Substitutions in a nanobody designed against redox-active disulfide protein 2

The target was redox-active disulfide protein 2 from Haliscomenobacter.

Target sequence: MEKENKAQITLLGIGSAKDQALKANLLAALEFLHMEVDVVEISNVNEILSYGISGIPALLLDEKVIFQKIVPSVEELCTALNELLQYRDTKQHH

Starting nanobody, numbered sequentially along the chain: QVQLVESGGGMVQPGGSLRLSCAASGFIVRYSYMSWVRRAPGKGPEWVSTIDAYVGTTSYADSVKGRFTISRDNAKNTLYLQMNSLKPEDTALYYCARGYFDDDGGVDIHWGQGTQVTVSS

The two are predicted to dock like this:
Amino acid sequence: MEKENKAQITLLGIGSAKDQALKANLLAALEFLHMEVDVVEISNVNEILSYGISGIPALLLDEKVIFQKIVPSVEELCTALNELLQYRDTKQHH
Amino acid sequence: QVQLVESGGGMVQPGGSLRLSCAASGFIVRYSYMSWVRRAPGKGPEWVSTIDAYVGTTSYADSVKGRFTISRDNAKNTLYLQMNSLKPEDTALYYCARGYFDDDGGVDIHWGQGTQVTVSS
Repeated sequence: MEKENKAQITLLGIGSAKDQALKANLLAALEFLHMEVDVVEISNVNEILSYGISGIPALLLDEKVIFQKIVPSVEELCTALNELLQYRDTKQHH
Repeated sequence: QVQLVESGGGMVQPGGSLRLSCAASGFIVRYSYMSWVRRAPGKGPEWVSTIDAYVGTTSYADSVKGRFTISRDNAKNTLYLQMNSLKPEDTALYYCARGYFDDDGGVDIHWGQGTQVTVSS
């Protein structure tokens, strides 16, 4: 079962203050952009290792790492999400 | 400076055994969250096993339970993975990984270069 027309964002974090800040900024950016995306949170460190990243907090779009080890601002998230979803739409519409 | 150097990979027939090593420097293995992660050809990373800091509680992915054993030698500052009853689906590049929990709530993950394990019939 695939959700071909809906992006998935994955947040990797263990519930720290930094992780919570990333989530808050993401939700604000999504609200500002009026985006419909699925947000999945992974908090088990062993499971996080299966993403092969260099650190958390981390944010992925459709399994591609967009940010890691940092908490981007709401503005930075808006910019990145707009660019990546435009790219995603051109690949996945057809 | 943190360094992780894996070794012990090779070619083996199904049902065979290998022991992987991860020599660590720049930190103390006993005090670290240490894991093995593998990448099969054309696939993403798959967590295999973890040994936790201090007490050394171990955990394993379901696909390897009963066949693989993680351990460490604190005197040699080295992590091990004993792999028994190997299957072709165990063919992968095996990495050792160290988790470092910093004071602002982030986690840095350090990876070795990997050692190749090939199980062919």

All structures and binding outcomes described here were predicted by a model, and none was measured.

1. The substitution G105->L, in the binder's CDR3, had a negative predicted effect relative to the starting design. The glycine had made a backbone hydrogen bond to target S16. Leucine lost this bond and only grazed target K18, I56 and P57, while the neighbouring binder residue D104 lost its salt bridge to K18. Glycine permits tight turns, so the loop may have been unable to hold a bulky side chain and keep its polar contacts. The starting design remained the incumbent, the best design so far.

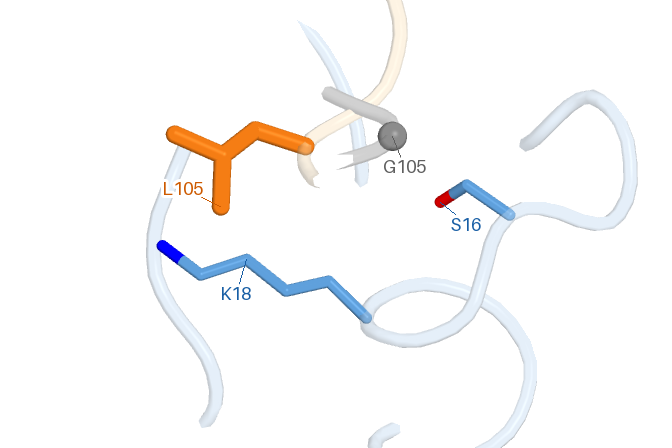
G105->L beside target S16 and K18, with the old side chain in gray, the new one in orange and target residues in blue. Throughout, dashed lines are the polar contacts of just the one model drawn; the text goes by what most predictions agree on, which may be fewer bonds.

2. With S59->N in CDR2, the nanobody was about as likely to bind as the incumbent, by the model. Serine had formed a hydrogen bond to target N46, whereas asparagine merely brushed that residue. Binder Y33 and T50 also hydrogen-bonded to N46, which may explain why the loss was tolerated. The substitution was not kept.

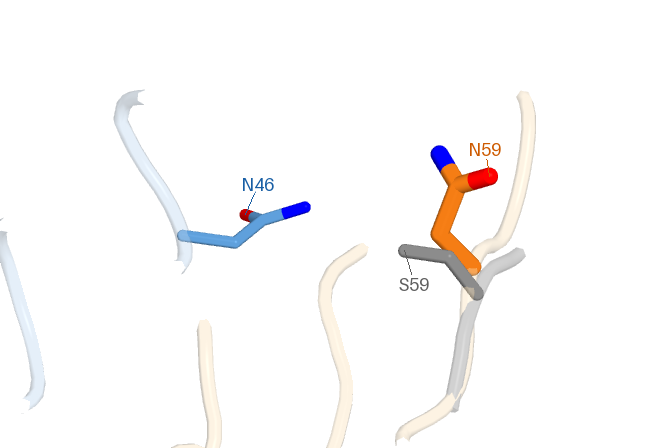
S59->N beside target N46.

3. For D102->N in CDR3, the predicted effect was positive. Neither the aspartate nor the asparagine had a persistent contact with the target, so the contacts did not explain the gain. The exchange removed a negative charge with little change in size, and might have acted through the loop's conformation or electrostatics. This variant became the incumbent, and N102 was carried forward.

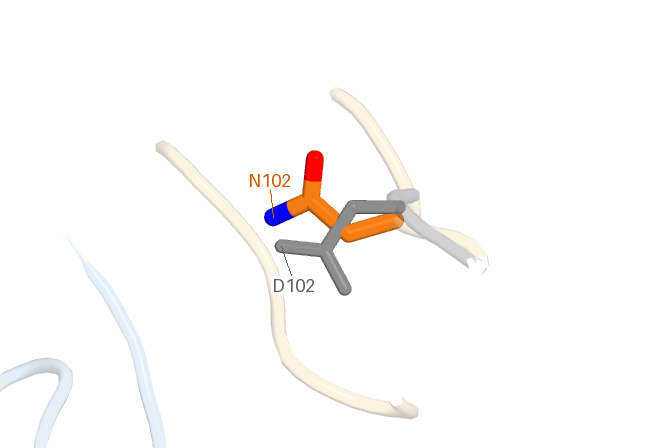
D102->N, with no target residue near enough to be drawn.

4. Y33->H + T50->I, in CDR1 and CDR2 respectively, made the nanobody less likely to bind, by the model. The tyrosine had rested against target V45, and both original residues had hydrogen-bonded to target N46. Histidine made no lasting contact, and isoleucine, which has no hydroxyl to offer, only skimmed V45 and N46. Binder S59 also lost its bond to N46 and binder W111 its packing against target L49, although binder D104 gained packing against target K18. The hold on this target helix appeared to loosen, but the cost could not be divided between the substitutions. Both were dropped.

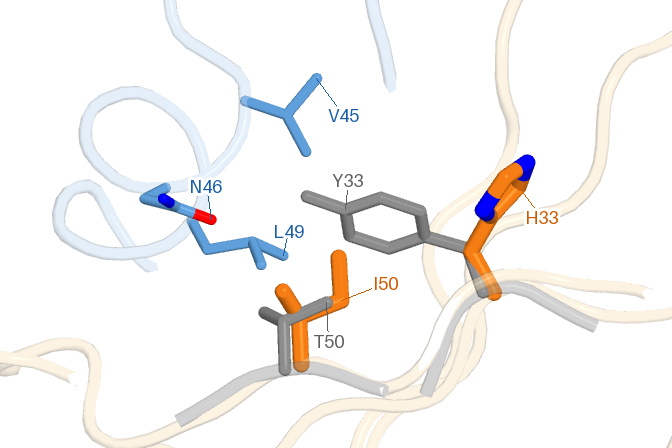
Y33->H + T50->I with target V45, N46 and L49.

5. The predicted effect of Y33->I alone was negative. Isoleucine kept neither the tyrosine's contact with target V45 nor its hydrogen bond to target N46, and added packing between binder D104 and target K18 did not compensate. Hydrophobic character was apparently insufficient here, probably because the shorter, branched side chain lacked the reach of the ring. The incumbent kept Y33.

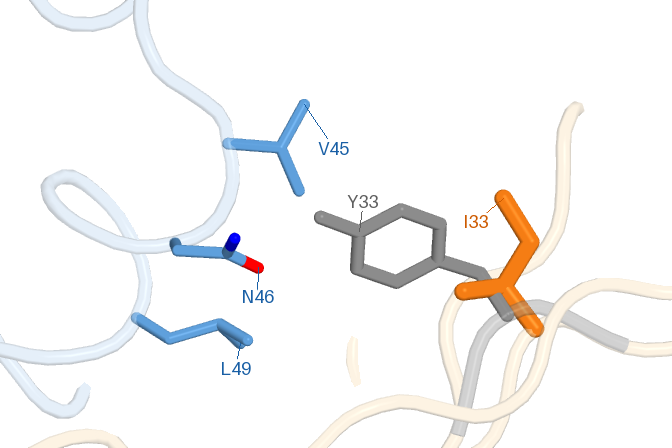
Y33->I with target V45, N46 and L49.

6. A variant combining Y33->H + F101->S was less likely to bind than the incumbent, by the model. This time histidine held a hydrogen bond to target N46, but it did not cover target V45. In CDR3, F101 had lain against target I14 and V45, and serine engaged neither. Binder D104 again gained packing against target K18. Loss of aromatic cover over the hydrophobic pair was a plausible cause, although this variant could not show how much each substitution contributed. Neither was retained.

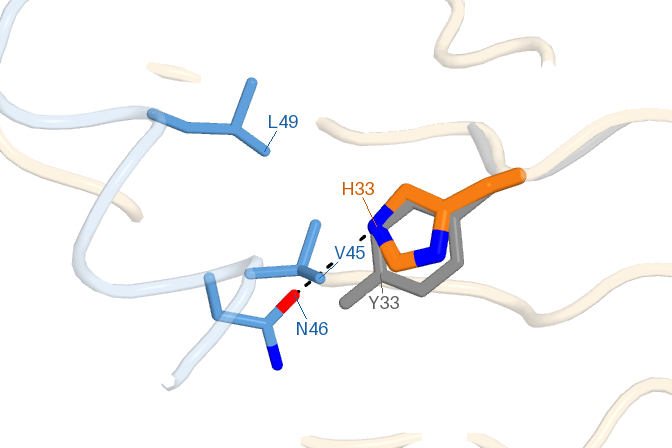
Y33->H with target V45, N46 and L49.

7. Together, V55->S + G106->T had a positive predicted effect. Binder position 55, in CDR2, had no stable target contact as either valine or serine. In CDR3, G106 had made only glancing contact with target K18, I56 and P57, whereas threonine settled against K18. Further along the loop, binder I109 gave up packing against target G55 and gained it against target I53 and I56. The contacts made T106 the likelier contributor, since a small branched side chain can lie along the hydrocarbon stem of a lysine, but neither substitution was tested alone. Both entered the new incumbent.

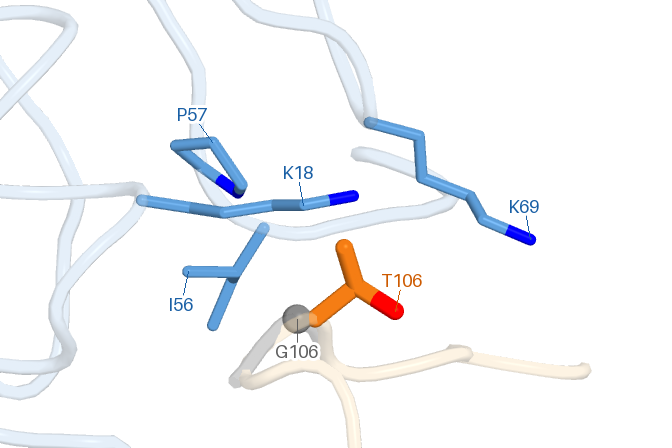
G106->T among target K18, I56, P57 and K69.

8. Y33->E left the nanobody far less likely to bind, by the model. Glutamate scarcely reached target V45 and did not replace the tyrosine's hydrogen bond to target N46. The changes extended into CDR3, where binder F101, T106 and V107 lost their packing against target V45, K18 and I14 respectively, while binder I109 returned to target G55. Placing a charge beside a hydrophobic surface probably added a desolvation cost to the loss of the ring. The incumbent stood.

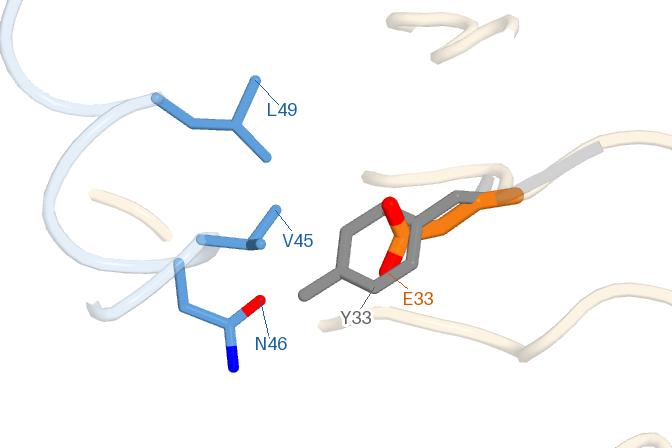
Y33->E with target V45, N46 and L49.

9. The single substitution F101->N was negative in its predicted effect. Phenylalanine had spanned target I14 and V45, but asparagine kept only a faint contact with I14. Binder T106 and V107 lost their packing against target K18 and I14 respectively. A new backbone hydrogen bond from binder D104 to K18, and packing of binder I109 against target G55, did not make up the difference. In agreement with the serine in variant 6, a small polar residue seemed a poor match for this nonpolar patch, and F101 stayed.

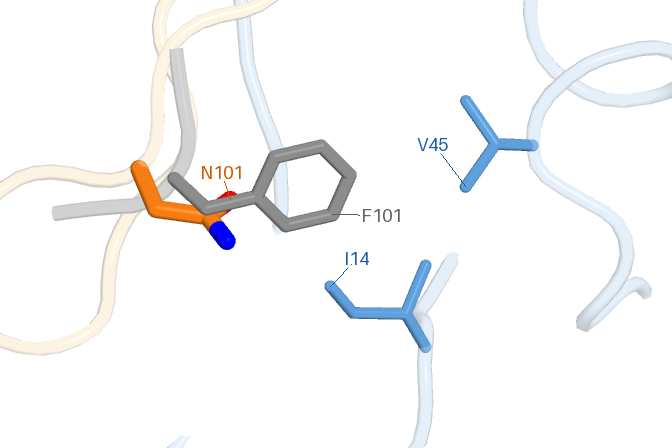
F101->N beside target I14 and V45.

10. By the model, the variant carrying D108->S in CDR3 was less likely to bind. Aspartate had lain against target K69 and formed a salt bridge with it, whereas serine offered only a hydrogen bond. Binder T106 shifted from target K18 to P57, binder F101 and V107 lost packing against target V45 and I14 respectively, and binder I109 gained it against target G55. A neutral hydroxyl apparently could not replace the charge pair, which may also have helped to position the loop. The incumbent was unchanged.

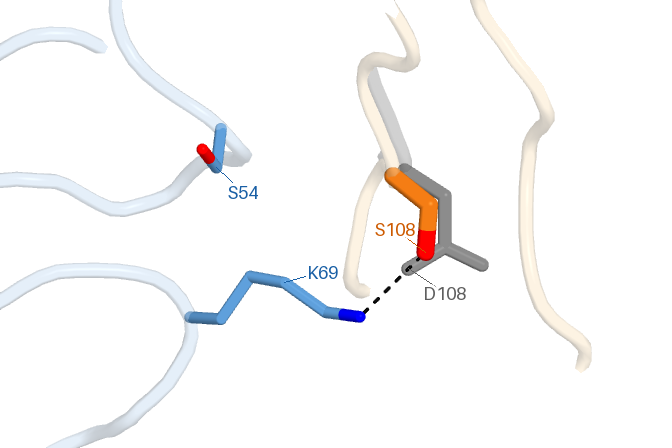
D108->S beside target S54 and K69.

11. G99->V, near the start of CDR3, made the nanobody more likely to bind, by the model. Glycine had made no sustained contact with the target, while valine fitted against target V45 and L49. These residues lay about one helical turn apart and so presented a shared hydrophobic face. Valine probably filled space left open over that face, a benefit that outweighed the lost packing between binder I109 and target I56. The variant became the incumbent, adding V99 to S55, N102 and T106.

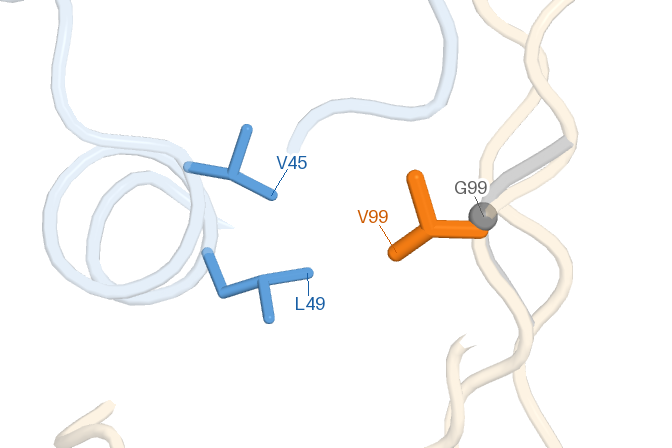
G99->V beside target V45 and L49.

12. For F101->M + V107->W, the predicted effect was strongly negative. Methionine lost the phenylalanine's contacts with target I14 and V45. Tryptophan preserved the valine's packing against target I14 and I56 and its main-chain hydrogen bond with I56, and it also reached V45. Elsewhere, binder G105 lost its backbone hydrogen bond to target S16. The large indole may have intruded on the space used by binder residue 101 and distorted the loop, though the separate effects were not resolved. Both substitutions were discarded.

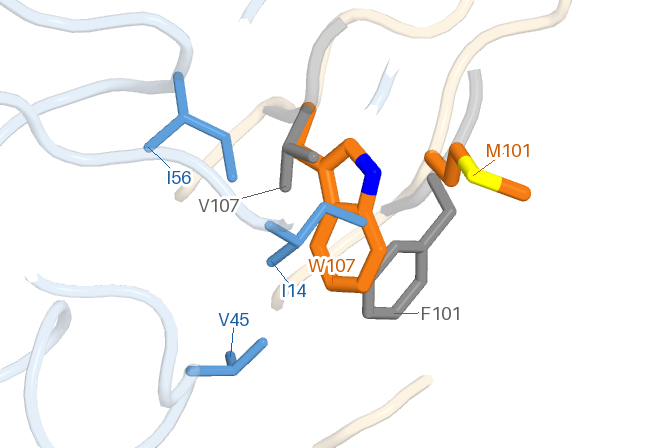
F101->M + V107->W with target I14, V45 and I56.

13. With I109->T in CDR3, binding was less likely, by the model. Isoleucine had nestled against target L49, I53 and S54. Threonine retained the contact and the main-chain hydrogen bond with S54, but lost L49 and I53. Because the backbone pairing survived, the penalty most likely came from putting a smaller, polar side chain next to these hydrophobic residues. The incumbent kept I109.

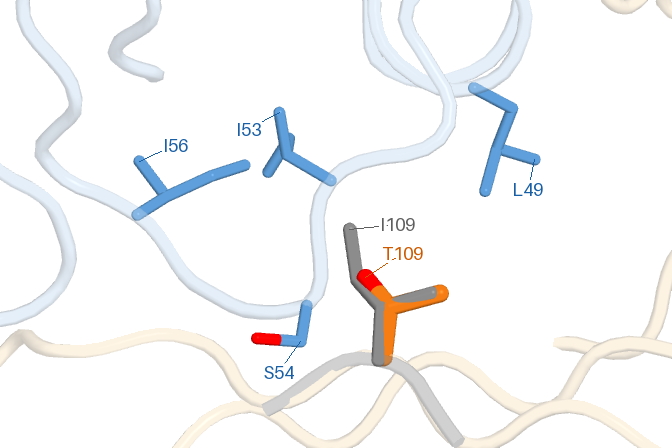
I109->T among target L49, I53, S54 and I56.

14. The pair T50->N + I109->V had a negative predicted effect. Asparagine hydrogen-bonded to target N46 as threonine had, but binder S59 lost its own bond to that residue. Valine kept the packing against target L49 and S54 and the main-chain bond with S54, yet, being a carbon shorter than isoleucine, it no longer reached target I53. Since losing the S59 bond had been tolerated in variant 2, the shorter side chain was a reasonable suspect, though it was not tested alone. Neither substitution was carried forward.

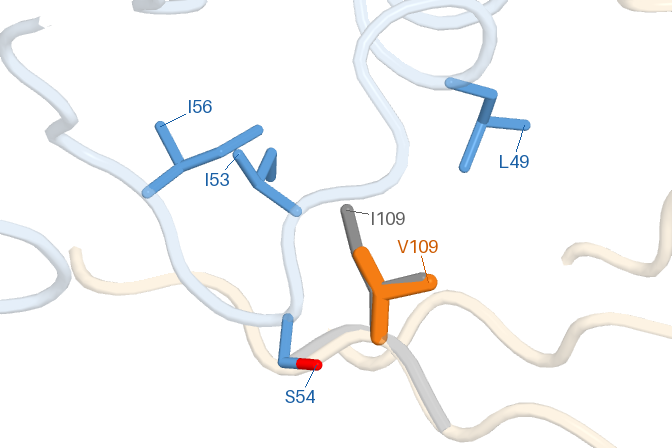
I109->V among target L49, I53, S54 and I56.

15. Y33->N + S35->D, both in CDR1, gave a variant that was less likely to bind, by the model. Asparagine lost the tyrosine's contacts with target V45 and N46. Serine had only lightly touched target N46 and L49, while aspartate pressed against L49. Binder V37 and I109 gained packing against target L49 and I56 respectively, but binder S59 lost its bond to N46 and binder F101 its contact with V45. The missing ring, a carboxylate set against leucine, or both could have accounted for the result. The incumbent was retained.

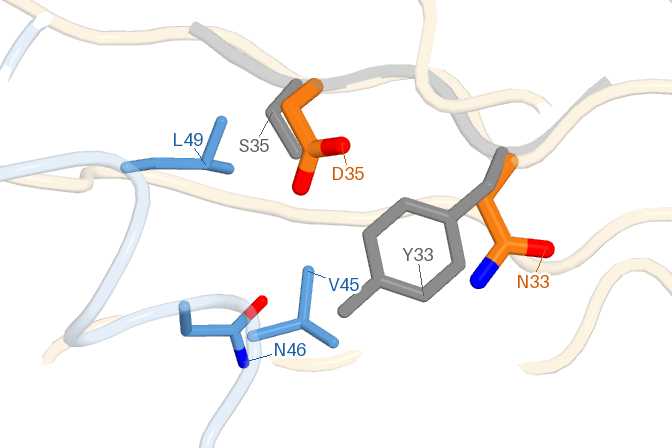
Y33->N + S35->D with target V45, N46 and L49.

16. The predicted effect of Y33->W was roughly neutral. Tryptophan lay against target V45 as tyrosine had, but made no hydrogen bond to target N46. It was the only replacement tried at this position that preserved the V45 packing, and the only one whose variant matched the incumbent. This suggested that a large aromatic ring mattered more here than the hydroxyl. With no clear gain, Y33 stayed.

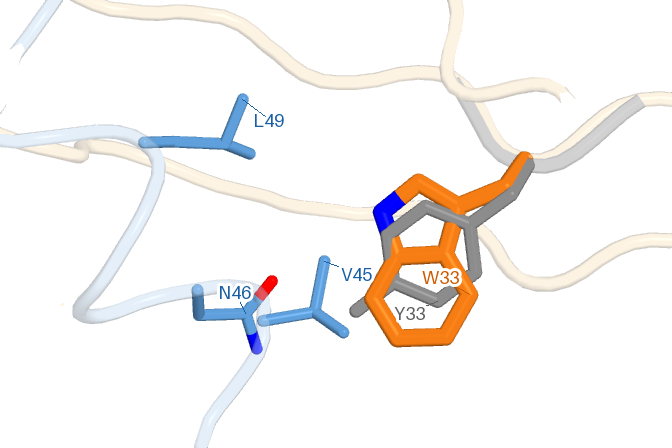
Y33->W with target V45, N46 and L49.

The best design overall was variant 11, which differed from the start by V55->S + G99->V + D102->N + G106->T. By the model, it was far more likely to bind than the starting nanobody, and its interface was predicted with confidence.

Final sequence: QVQLVESGGGMVQPGGSLRLSCAASGFIVRYSYMSWVRRAPGKGPEWVSTIDAYSGTTSYADSVKGRFTISRDNAKNTLYLQMNSLKPEDTALYYCARVYFNDDGTVDIHWGQGTQVTVSS

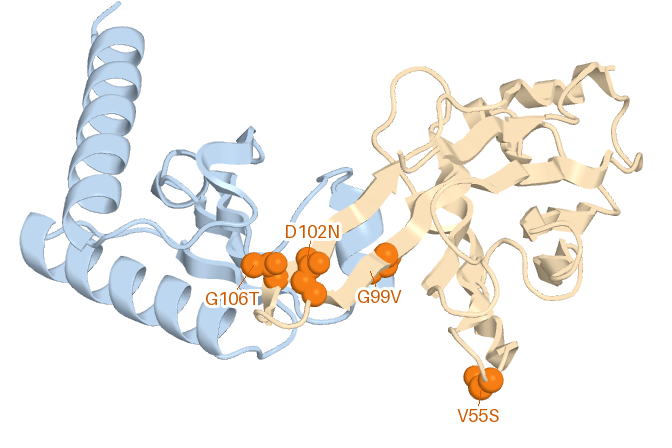
The whole final complex, with the target in pale blue, the binder in pale orange and the side chains that differ from the start as orange spheres.

The predictions favored a binder that covered the target's hydrophobic residues with side chains of suitable size. This meant tyrosine or tryptophan at binder position 33 over target V45, valine at 99 across target V45 and L49, phenylalanine at 101 over target I14 and V45, and isoleucine at 109 against target L49 and I53. In the best design, binder V107 also covered target I14 and I56, and the main chains of V107 and I109 paired with those of target I56 and S54. The binder's framework contributed through P45 and W47 at target S50, W47 at target N46, and W111 at target L49, G52 and I53, although these positions were never varied.

Around this core, the predictions favored aspartate at binder position 108 opposite target K69, and glycine at 105, which preserved the backbone bond to target S16 and the salt bridge from binder D104 to target K18. Target N46 drew hydrogen bonds from binder Y33, W47, T50 and S59, of which the bond from either Y33 or S59 seemed dispensable. Asparagine was preferred to aspartate at binder position 102 for reasons the contacts did not reveal, and S55 and T106 were favored as a pair. The changes to avoid, by the model, were smaller or charged residues at binder position 33, small polar residues at 101 or 109, a bulky residue at 105, loss of the charge at 108, and the combination of methionine at 101 with tryptophan at 107.